Biochemist: How does a helical minibinder grip a sheet where a few greasy side chains sit among serines, threonines and asparagines? Any polar group it buries needs a partner to replace water. The target is a DUF3277 domain-containing protein from Bacillales.

Target: MFHTYDASNVSVTINDVILTGFSEDMLEYEKDEDSWTTKVGSQGDVVRSKINNSLATLTVTLLATSPQVPMLEALAQSGEDAKVFVSVSGPVNETITADQAFVKKPATRTYNNEVADRVYELQLVNPTLTSSL

Starting binder: SDDDEIFREIEETLKRLAERGKKQLEEAVEEVEEESPREAREIYRDYARAIRNLLRNIRNFMRSFPTDEKEEADEVFSELLEEVEREEREVQ

Backbone model:
């Protein structure tokens, strides 16, 4: 029996609306800041302080034909808060939850012979990432 | 404990998402069914697959927790998965 991670094992909901029509680059999650900062005192002492900044960016890449593109565009224009839930199955099972998030800007449009994907960056406020084996 | 709190939050999310996901699927199919039966079937399959993936991911995550409440959550997941699979077969 083999366990293989692939993109179909990722699900995303925004305001409880499930996303479909993901592109190959699906999803990326990254904290905006380091978790710790370092300061050097006047006598050479090193102090490490925890940064309590709980901001992260979730990048969602959809095919331009995704039925959820209009919703994401509307959220980008309105600036209204949204709720995000992400779940991933793989060698490590994970969830990412945020009760407050917003779409930073509308997706870039490129008009050429190919249909460009729609990329949305969501600012997550106080997200919780949980991993379980 | 922290594990119990996380489990409860995910279980609450499951119940909310299951109800909303069924509504989302019904609305998507209803919107196009009379105009384009072929397009409606494709939309239904895409949503059903996404809902099935969501439920599977949540189930897998919750099974990783050391809690006695796993059996109750598994029953909810099983009922939802059967419902989605049943509806998917009817569209096919």
């Amino acid at each position: 029996m083999f366990h293989t991670y692939d993109a179909s094992n990722v699900s995303v909901t925004i305001n409880d609306v499930i996303l479909t029509g993901f592109s190959e680059d699906m999803l990326e999650y990254e904290k905006d800041e380091d978790s710790w900062t370092t300061k050097v005192g006047s006598q050479g002492d090193v102090v490490r302080s925890k940064i309590n900044n709980s901001l992260a960016t979730l990048t969602v890449t959809l095919l331009a034909t995704s039925p959820q593109v209009p919703m994401l565009e509307a959220l980008a224009q309105s600036g209204e808060d949204a709720k995000v839930f992400v779940s991933v199955s793989g060698p490590v099972n994970e969830t990412i939850t945020a009760d407050q998030a917003f779409v930073k800007k509308p997706a870039t449009r490129t008009y050429n012979n190919e249909v460009a994907d729609r990329v949305y960056e969501l600012q997550l406020v106080n997200p919780t990432l949980t991993s379980s084996l | 404990s922290d594990d119990d709190e996380i489990f409860r939050e995910i279980e609450e999310t499951l119940k909310r998402l299951a109800e909303r996901g069924k509504k989302q699927l019904e609305e998507a199919v209803e919107e196009v069914e009379e105009e384009s039966p072929r397009e409606a079937r494709e939309i239904y399959r895409d949503y059903a697959r996404a809902i099935r993936n969501l439920l599977r991911n949540i189930r897998n995550f919750m099974r990783s927790f050391p809690t006695d409440e796993k059996e109750e959550a598994d029953e909810v997941f099983s009922e939802l998965l059967e419902e989605v699979e049943r509806e998917e077969r009817e569209v096919q």

Structural biologist: Two binder helices lie across it. Helix 1 covers target D16 and F85, while helix 2 runs from target I18 past S87 to the chain's end. Every structure and outcome here is computed, with none measured by experiment.

Biochemist: What do the binder swaps I10F and M62L do?

Structural biologist: This candidate scores above the start and becomes the best design so far. In helix 1, F10 grazes target T95 as well as F85, which isoleucine already brushed. Position 62 has no lasting contact either way, so the contacts explain little.

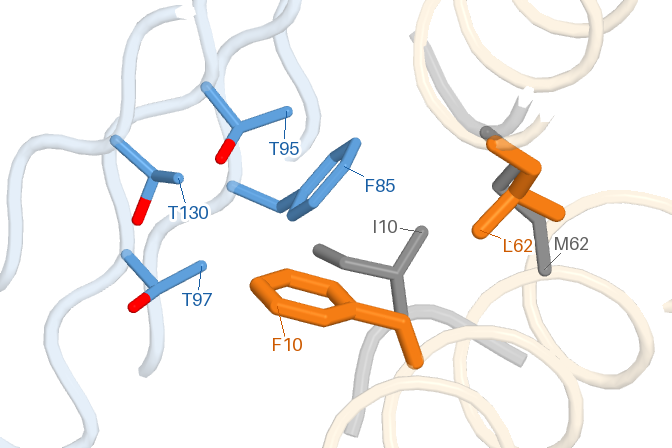
I10F and M62L near target F85 and T95, with old side chains gray, new ones orange and target residues blue. Only one of the repeated predictions is pictured each time, with dashes for its possible hydrogen bonds; the text follows the consensus of the predictions, so the two can differ.

Biochemist: What about R16K, R20K and N57S?

Structural biologist: Predicted binding is much weaker. K16 loses arginine's salt bridge to target D16, though K20 forms one. In helix 2, N57 hydrogen-bonds to target N9, S87 and S89; serine keeps only S87, probably being too short to span them.

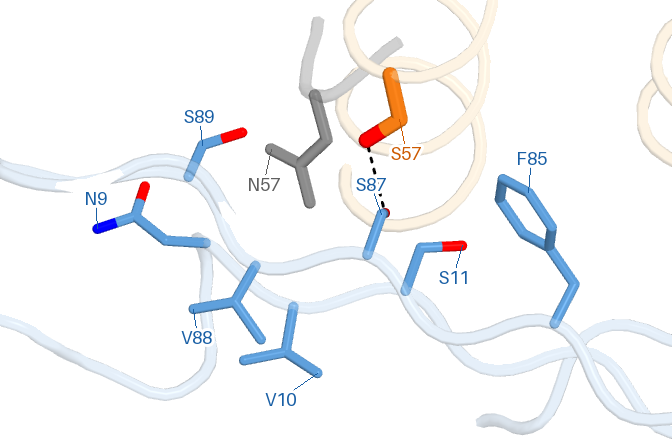
N57S beside target N9, S87 and S89.

Biochemist: And L17E with N57D?

Structural biologist: The calculation strongly disfavors them and yields no reliable pose. Binder L17 rests on target T13, D16 and F85, so glutamate would put charge beside an acid and a ring. Aspartate, unlike asparagine, cannot donate side-chain hydrogen bonds. Either could hurt.

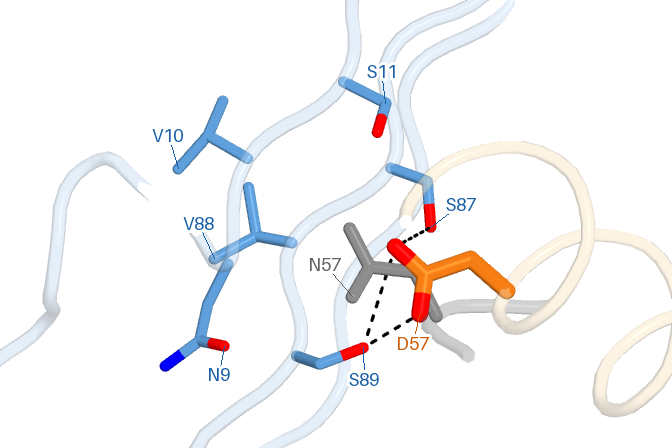
N57D beside target N9, S87 and S89.

Biochemist: How do R20Q and A50I fare?

Structural biologist: They underperform badly in silico. Binder Q20 still meets target D16, but without a charge. I50 touches target T20 where alanine touched I18, and binder Y47 and L54 also leave I18. Branched bulk may pry that patch apart.

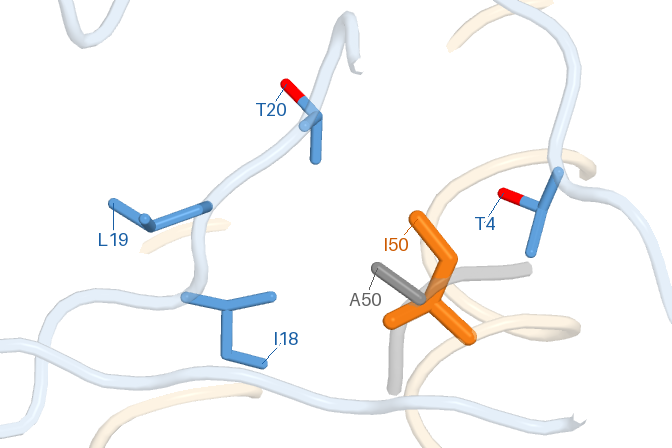
A50I near target I18 and T20.

Biochemist: Take L54N, N60L and F61S.

Structural biologist: That candidate scores far below the best design so far, with no dependable pose. Binder L54 covers target S11, I18 and F85, and binder F61 covers target N93, T95 and T130. Both turn small and polar, while leucine cannot replace N60's hydrogen bond to target S89.

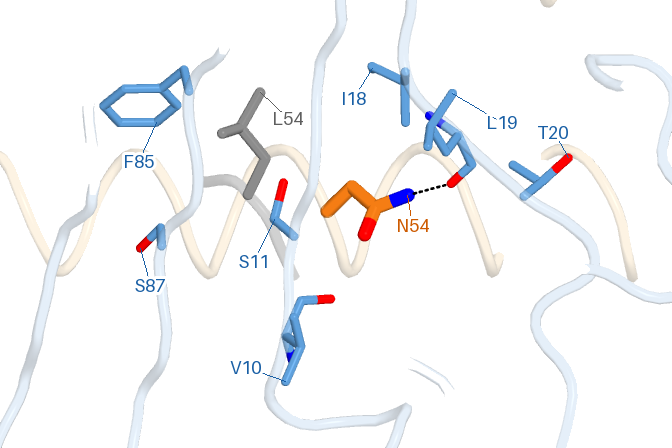
L54N near target S11, I18 and F85.

Biochemist: What of A50F plus L54E?

Structural biologist: Predicted binding is far weaker, and the placement is uncertain. Both original side chains touch target I18. A ring may crowd it, and a carboxylate there would probably be costly to strip of water.

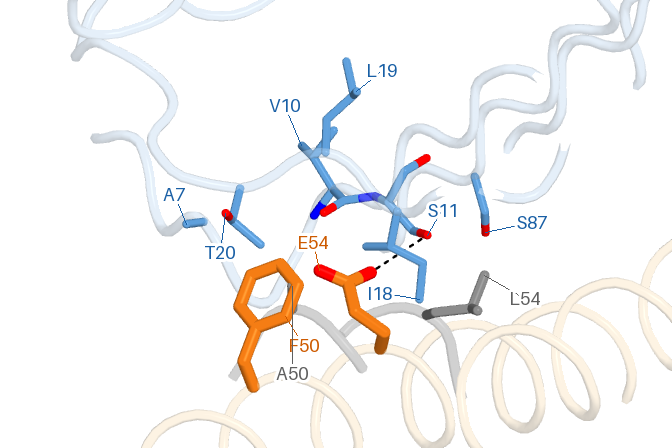
L54E and A50F around target S11, I18 and T20.

Biochemist: R56Y and N57H?

Structural biologist: They are heavily disfavored by the calculation, again without a trustworthy pose. Binder R56 lies against target N9, but I suspect position 57 more: histidine's ring is unlikely to reproduce the amide's hydrogen-bond geometry.

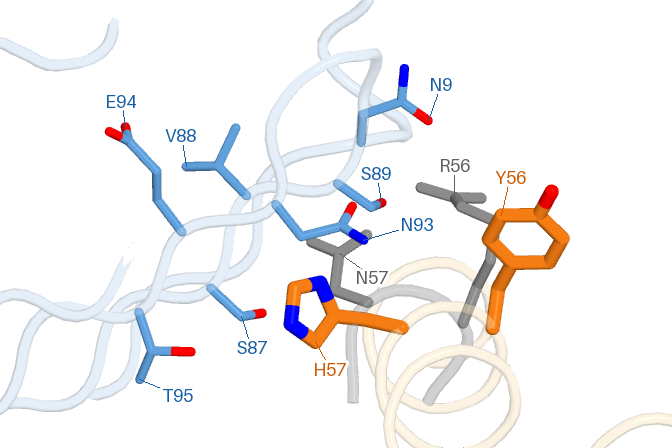
N57H and R56Y near target N9, S87 and S89.

Biochemist: What happens with L17V, F61L and S64G?

Structural biologist: The candidate underperforms in silico. All three side chains shrink. V17 no longer reaches target F85, L61 keeps only target T95, and G64 drops serine's hydrogen bond to target S132.

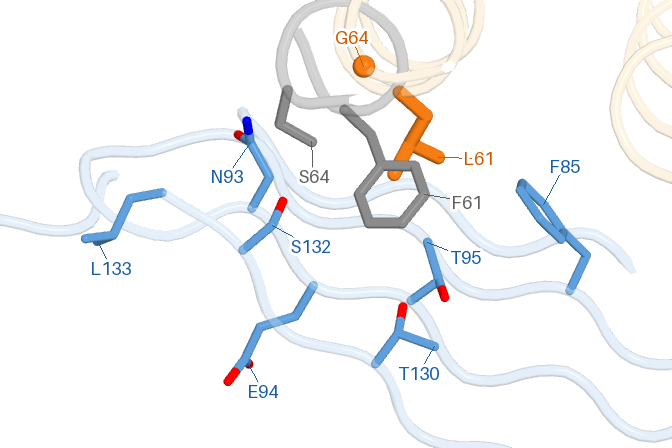
F61L and S64G near target T95, T130 and S132.

Biochemist: And F61L with N53D?

Structural biologist: It scores well below the best design so far. L61 again loses target N93 and T130, suggesting that this surface suits a broad ring. D53 only skims the target around S11, much as asparagine did, but its charge could also matter.

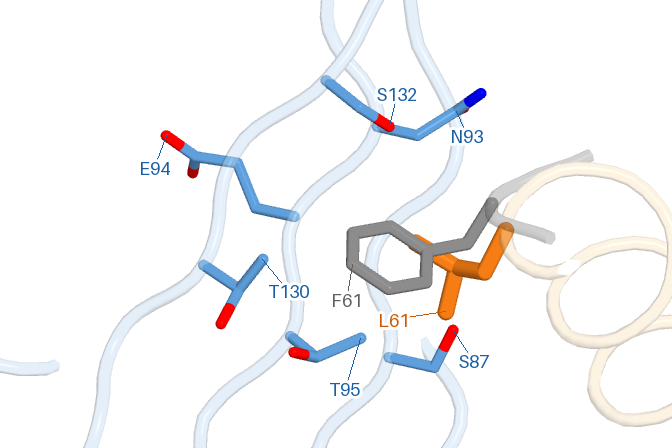
F61L beside target N93, T95 and T130.

Biochemist: How about K22F and I58L?

Structural biologist: Predicted binding is stronger, so both swaps carry forward. Binder L58 settles against target F85 and S87, where isoleucine had no persistent contact. Branching farther from the backbone may improve the fit. Position 22 stays off the interface, though an indirect contribution is possible.

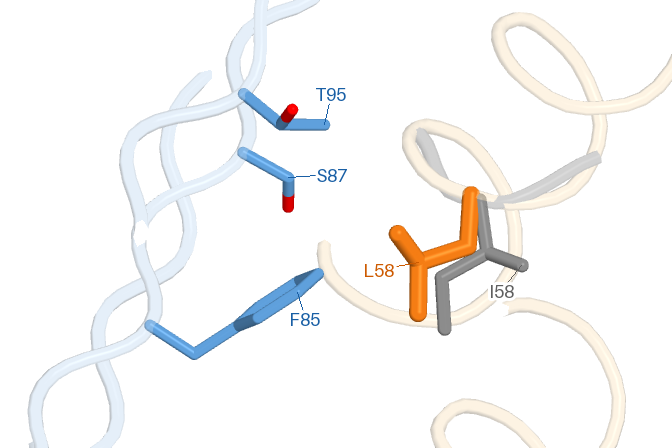
I58L beside target F85 and S87.

Biochemist: What do F10I and T13I give?

Structural biologist: A large drop below the best design so far in score. Binder F10 now sits against target F85, which I10 hardly reaches, so lost ring packing is a plausible cause. Binder I13 touches F85 just as threonine did.

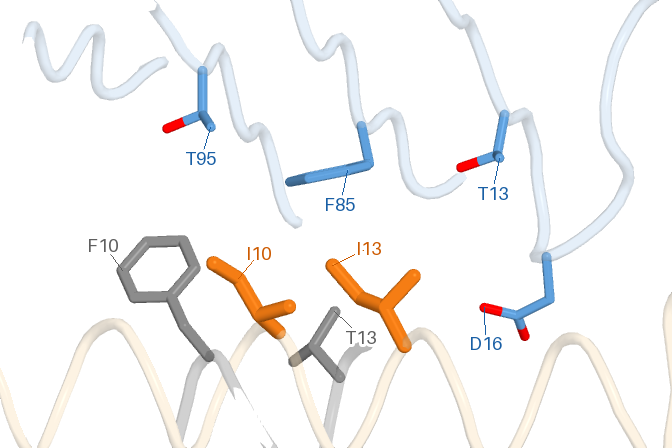
F10I and T13I near target F85 and T95.

Biochemist: And T13I with L17I?

Structural biologist: The calculation strongly disfavors this pair. Binder I13 leaves target F85 and I17 leaves target D16. Binder F10's packing and R20's salt bridge also go, as though helix 1 sits differently.

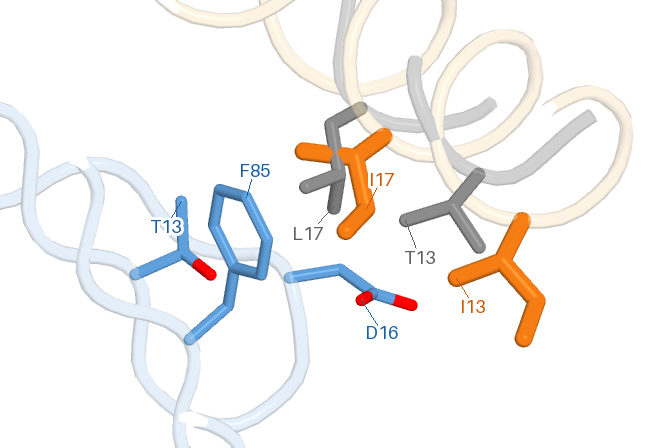
L17I and T13I near target T13, D16 and F85.

Biochemist: Suppose L17I comes with N53Q.

Structural biologist: It underperforms by a wide margin in silico. Binder Q53 touches target S8 without asparagine's backbone hydrogen bond. I17 loses target T13, binder F10 and T13 leave target F85, and R20's bridge breaks again. Branching near the backbone may suit position 17 poorly, as valine also suggests.

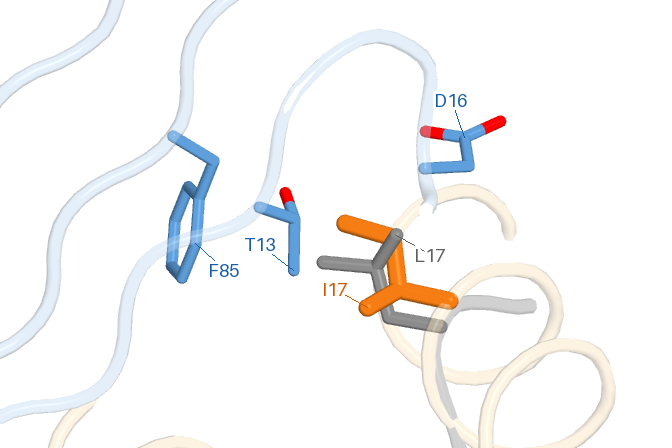
L17I beside target T13, D16 and F85.

Biochemist: F10L, Q24F and L54N?

Structural biologist: Predicted binding is much weaker, and no pose is convincing. The binder gives up a ring beside target F85, Q24's hydrogen bond to the target I18 backbone, and L54's nonpolar cover on I18. Their effects cannot be separated.

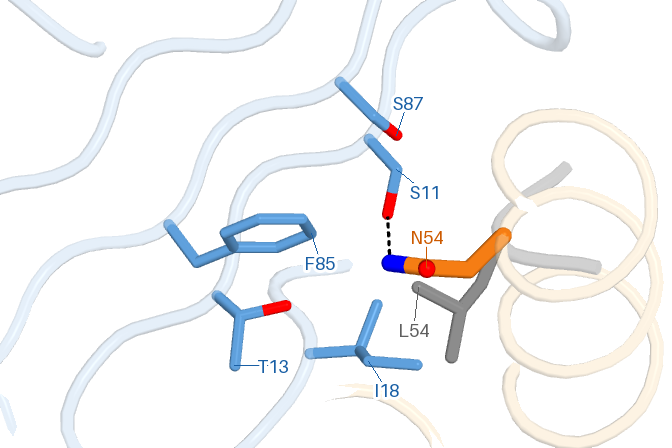
L54N near target S11 and I18.

Biochemist: Where do R20N, L58H and N60H land?

Structural biologist: They score far below the best design so far. Binder N20 cannot form the salt bridge to target D16. H58 retains leucine's contacts but brings polarity against target F85, and H60 leans on target N93 instead of hydrogen-bonding to S89.

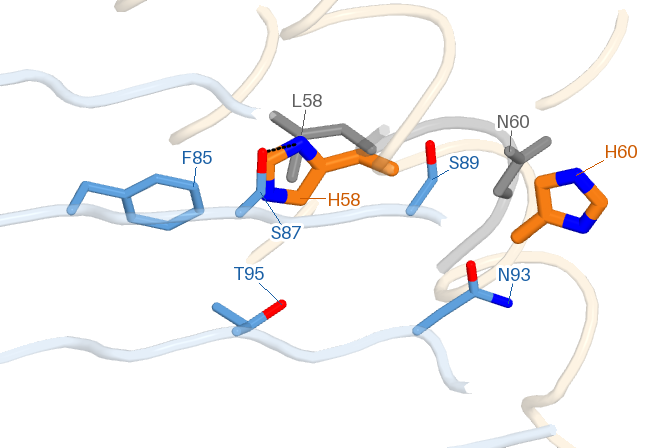
L58H and N60H near target F85, S89 and N93.

Biochemist: What about N53Q, S64G and F65L?

Structural biologist: This candidate outperforms the best design so far in silico and replaces it. At helix 2's end, G64 makes a backbone-to-backbone hydrogen bond with target L133. L65, in the following loop, meets target S132, which phenylalanine did not. Q53 trades its bond to target S8 for contact with N9. Both Q53 and G64 also appear in losing candidates, so context seems to matter.

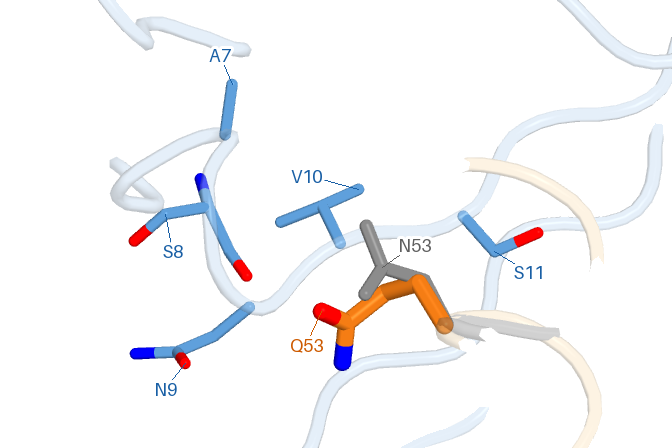
N53Q beside target S8 and N9.

Biochemist: And L58F with N60E?

Structural biologist: They are strongly disfavored by the calculation. Binder F58 still touches target F85, but E60 lacks the amide donor and loses target S89. Binder G64 and L65 also detach, perhaps because the larger side chains displace the helix.

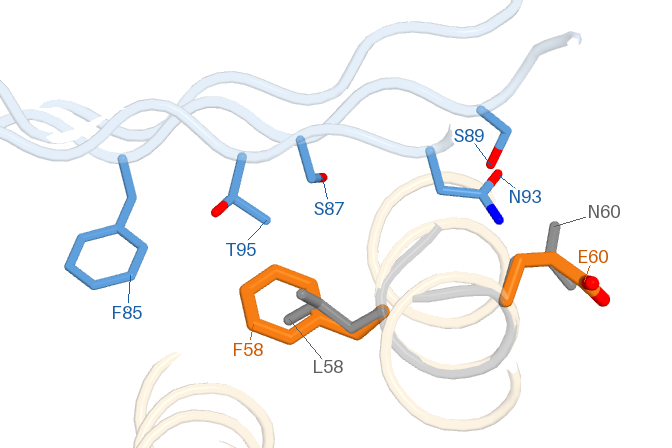
N60E and L58F near target F85, S89 and N93.

Biochemist: What do F61N and G64K do?

Structural biologist: Predicted binding is far weaker. Binder F61 spreads over target N93, T95 and T130 through S132, whereas asparagine makes only glancing contacts. K64 loses the backbone bond to target L133, possibly needing room that glycine does not.

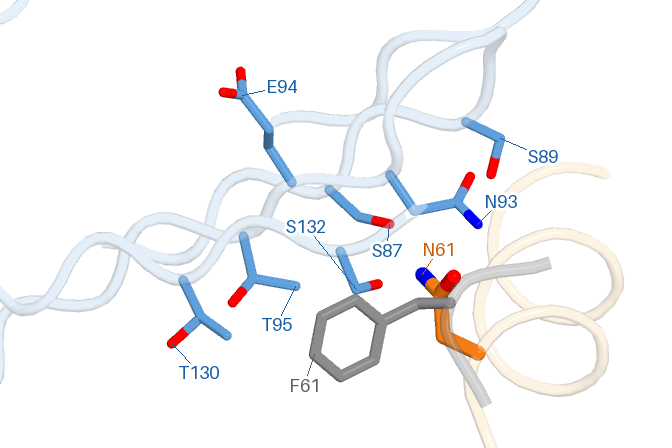
F61N near target N93, T95, T130 and S132.

Biochemist: Which design is best overall?

Structural biologist: The one carrying I10F, K22F, N53Q, I58L, M62L, S64G and F65L. It scores far above the start, with a confidently predicted interface.

Final binder: SDDDEIFREFEETLKRLAERGFKQLEEAVEEVEEESPREAREIYRDYARAIRQLLRNLRNFLRGLPTDEKEEADEVFSELLEEVEREEREVQ

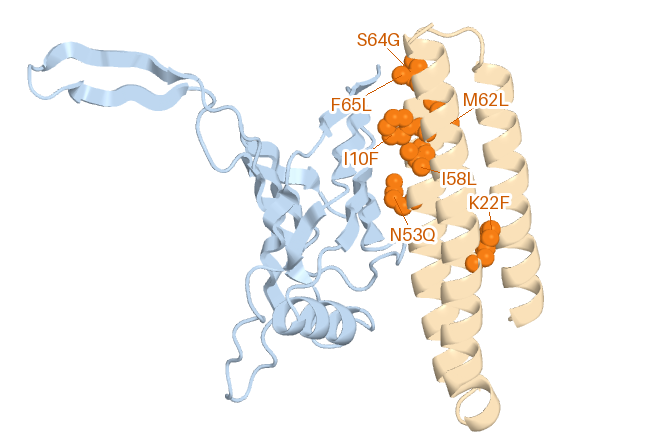
The final complex, with the target pale blue, the binder pale orange and side chains changed from the start as orange spheres.

Biochemist: So what does this target want?

Structural biologist: The swaps come in groups, so each preference is an inference. The predictions favor binder F10, T13, L17 and L58 around target F85, small A50 and nonpolar L54 on target I18, and aromatic F61 across target T95 and T130. They favor amides at binder 57 and 60 for target S87 and S89, and arginines at 16 and 20 for target D16. Binder Q24 and Y47 add hydrogen bonds, while G64 with L65 suits the target's tail.

The predictions argue against polar groups at binder 54 or 58, acids or early branching at 17, bulk at 50, and giving up the amides at 57 and 60 or the rings at 10 and 61.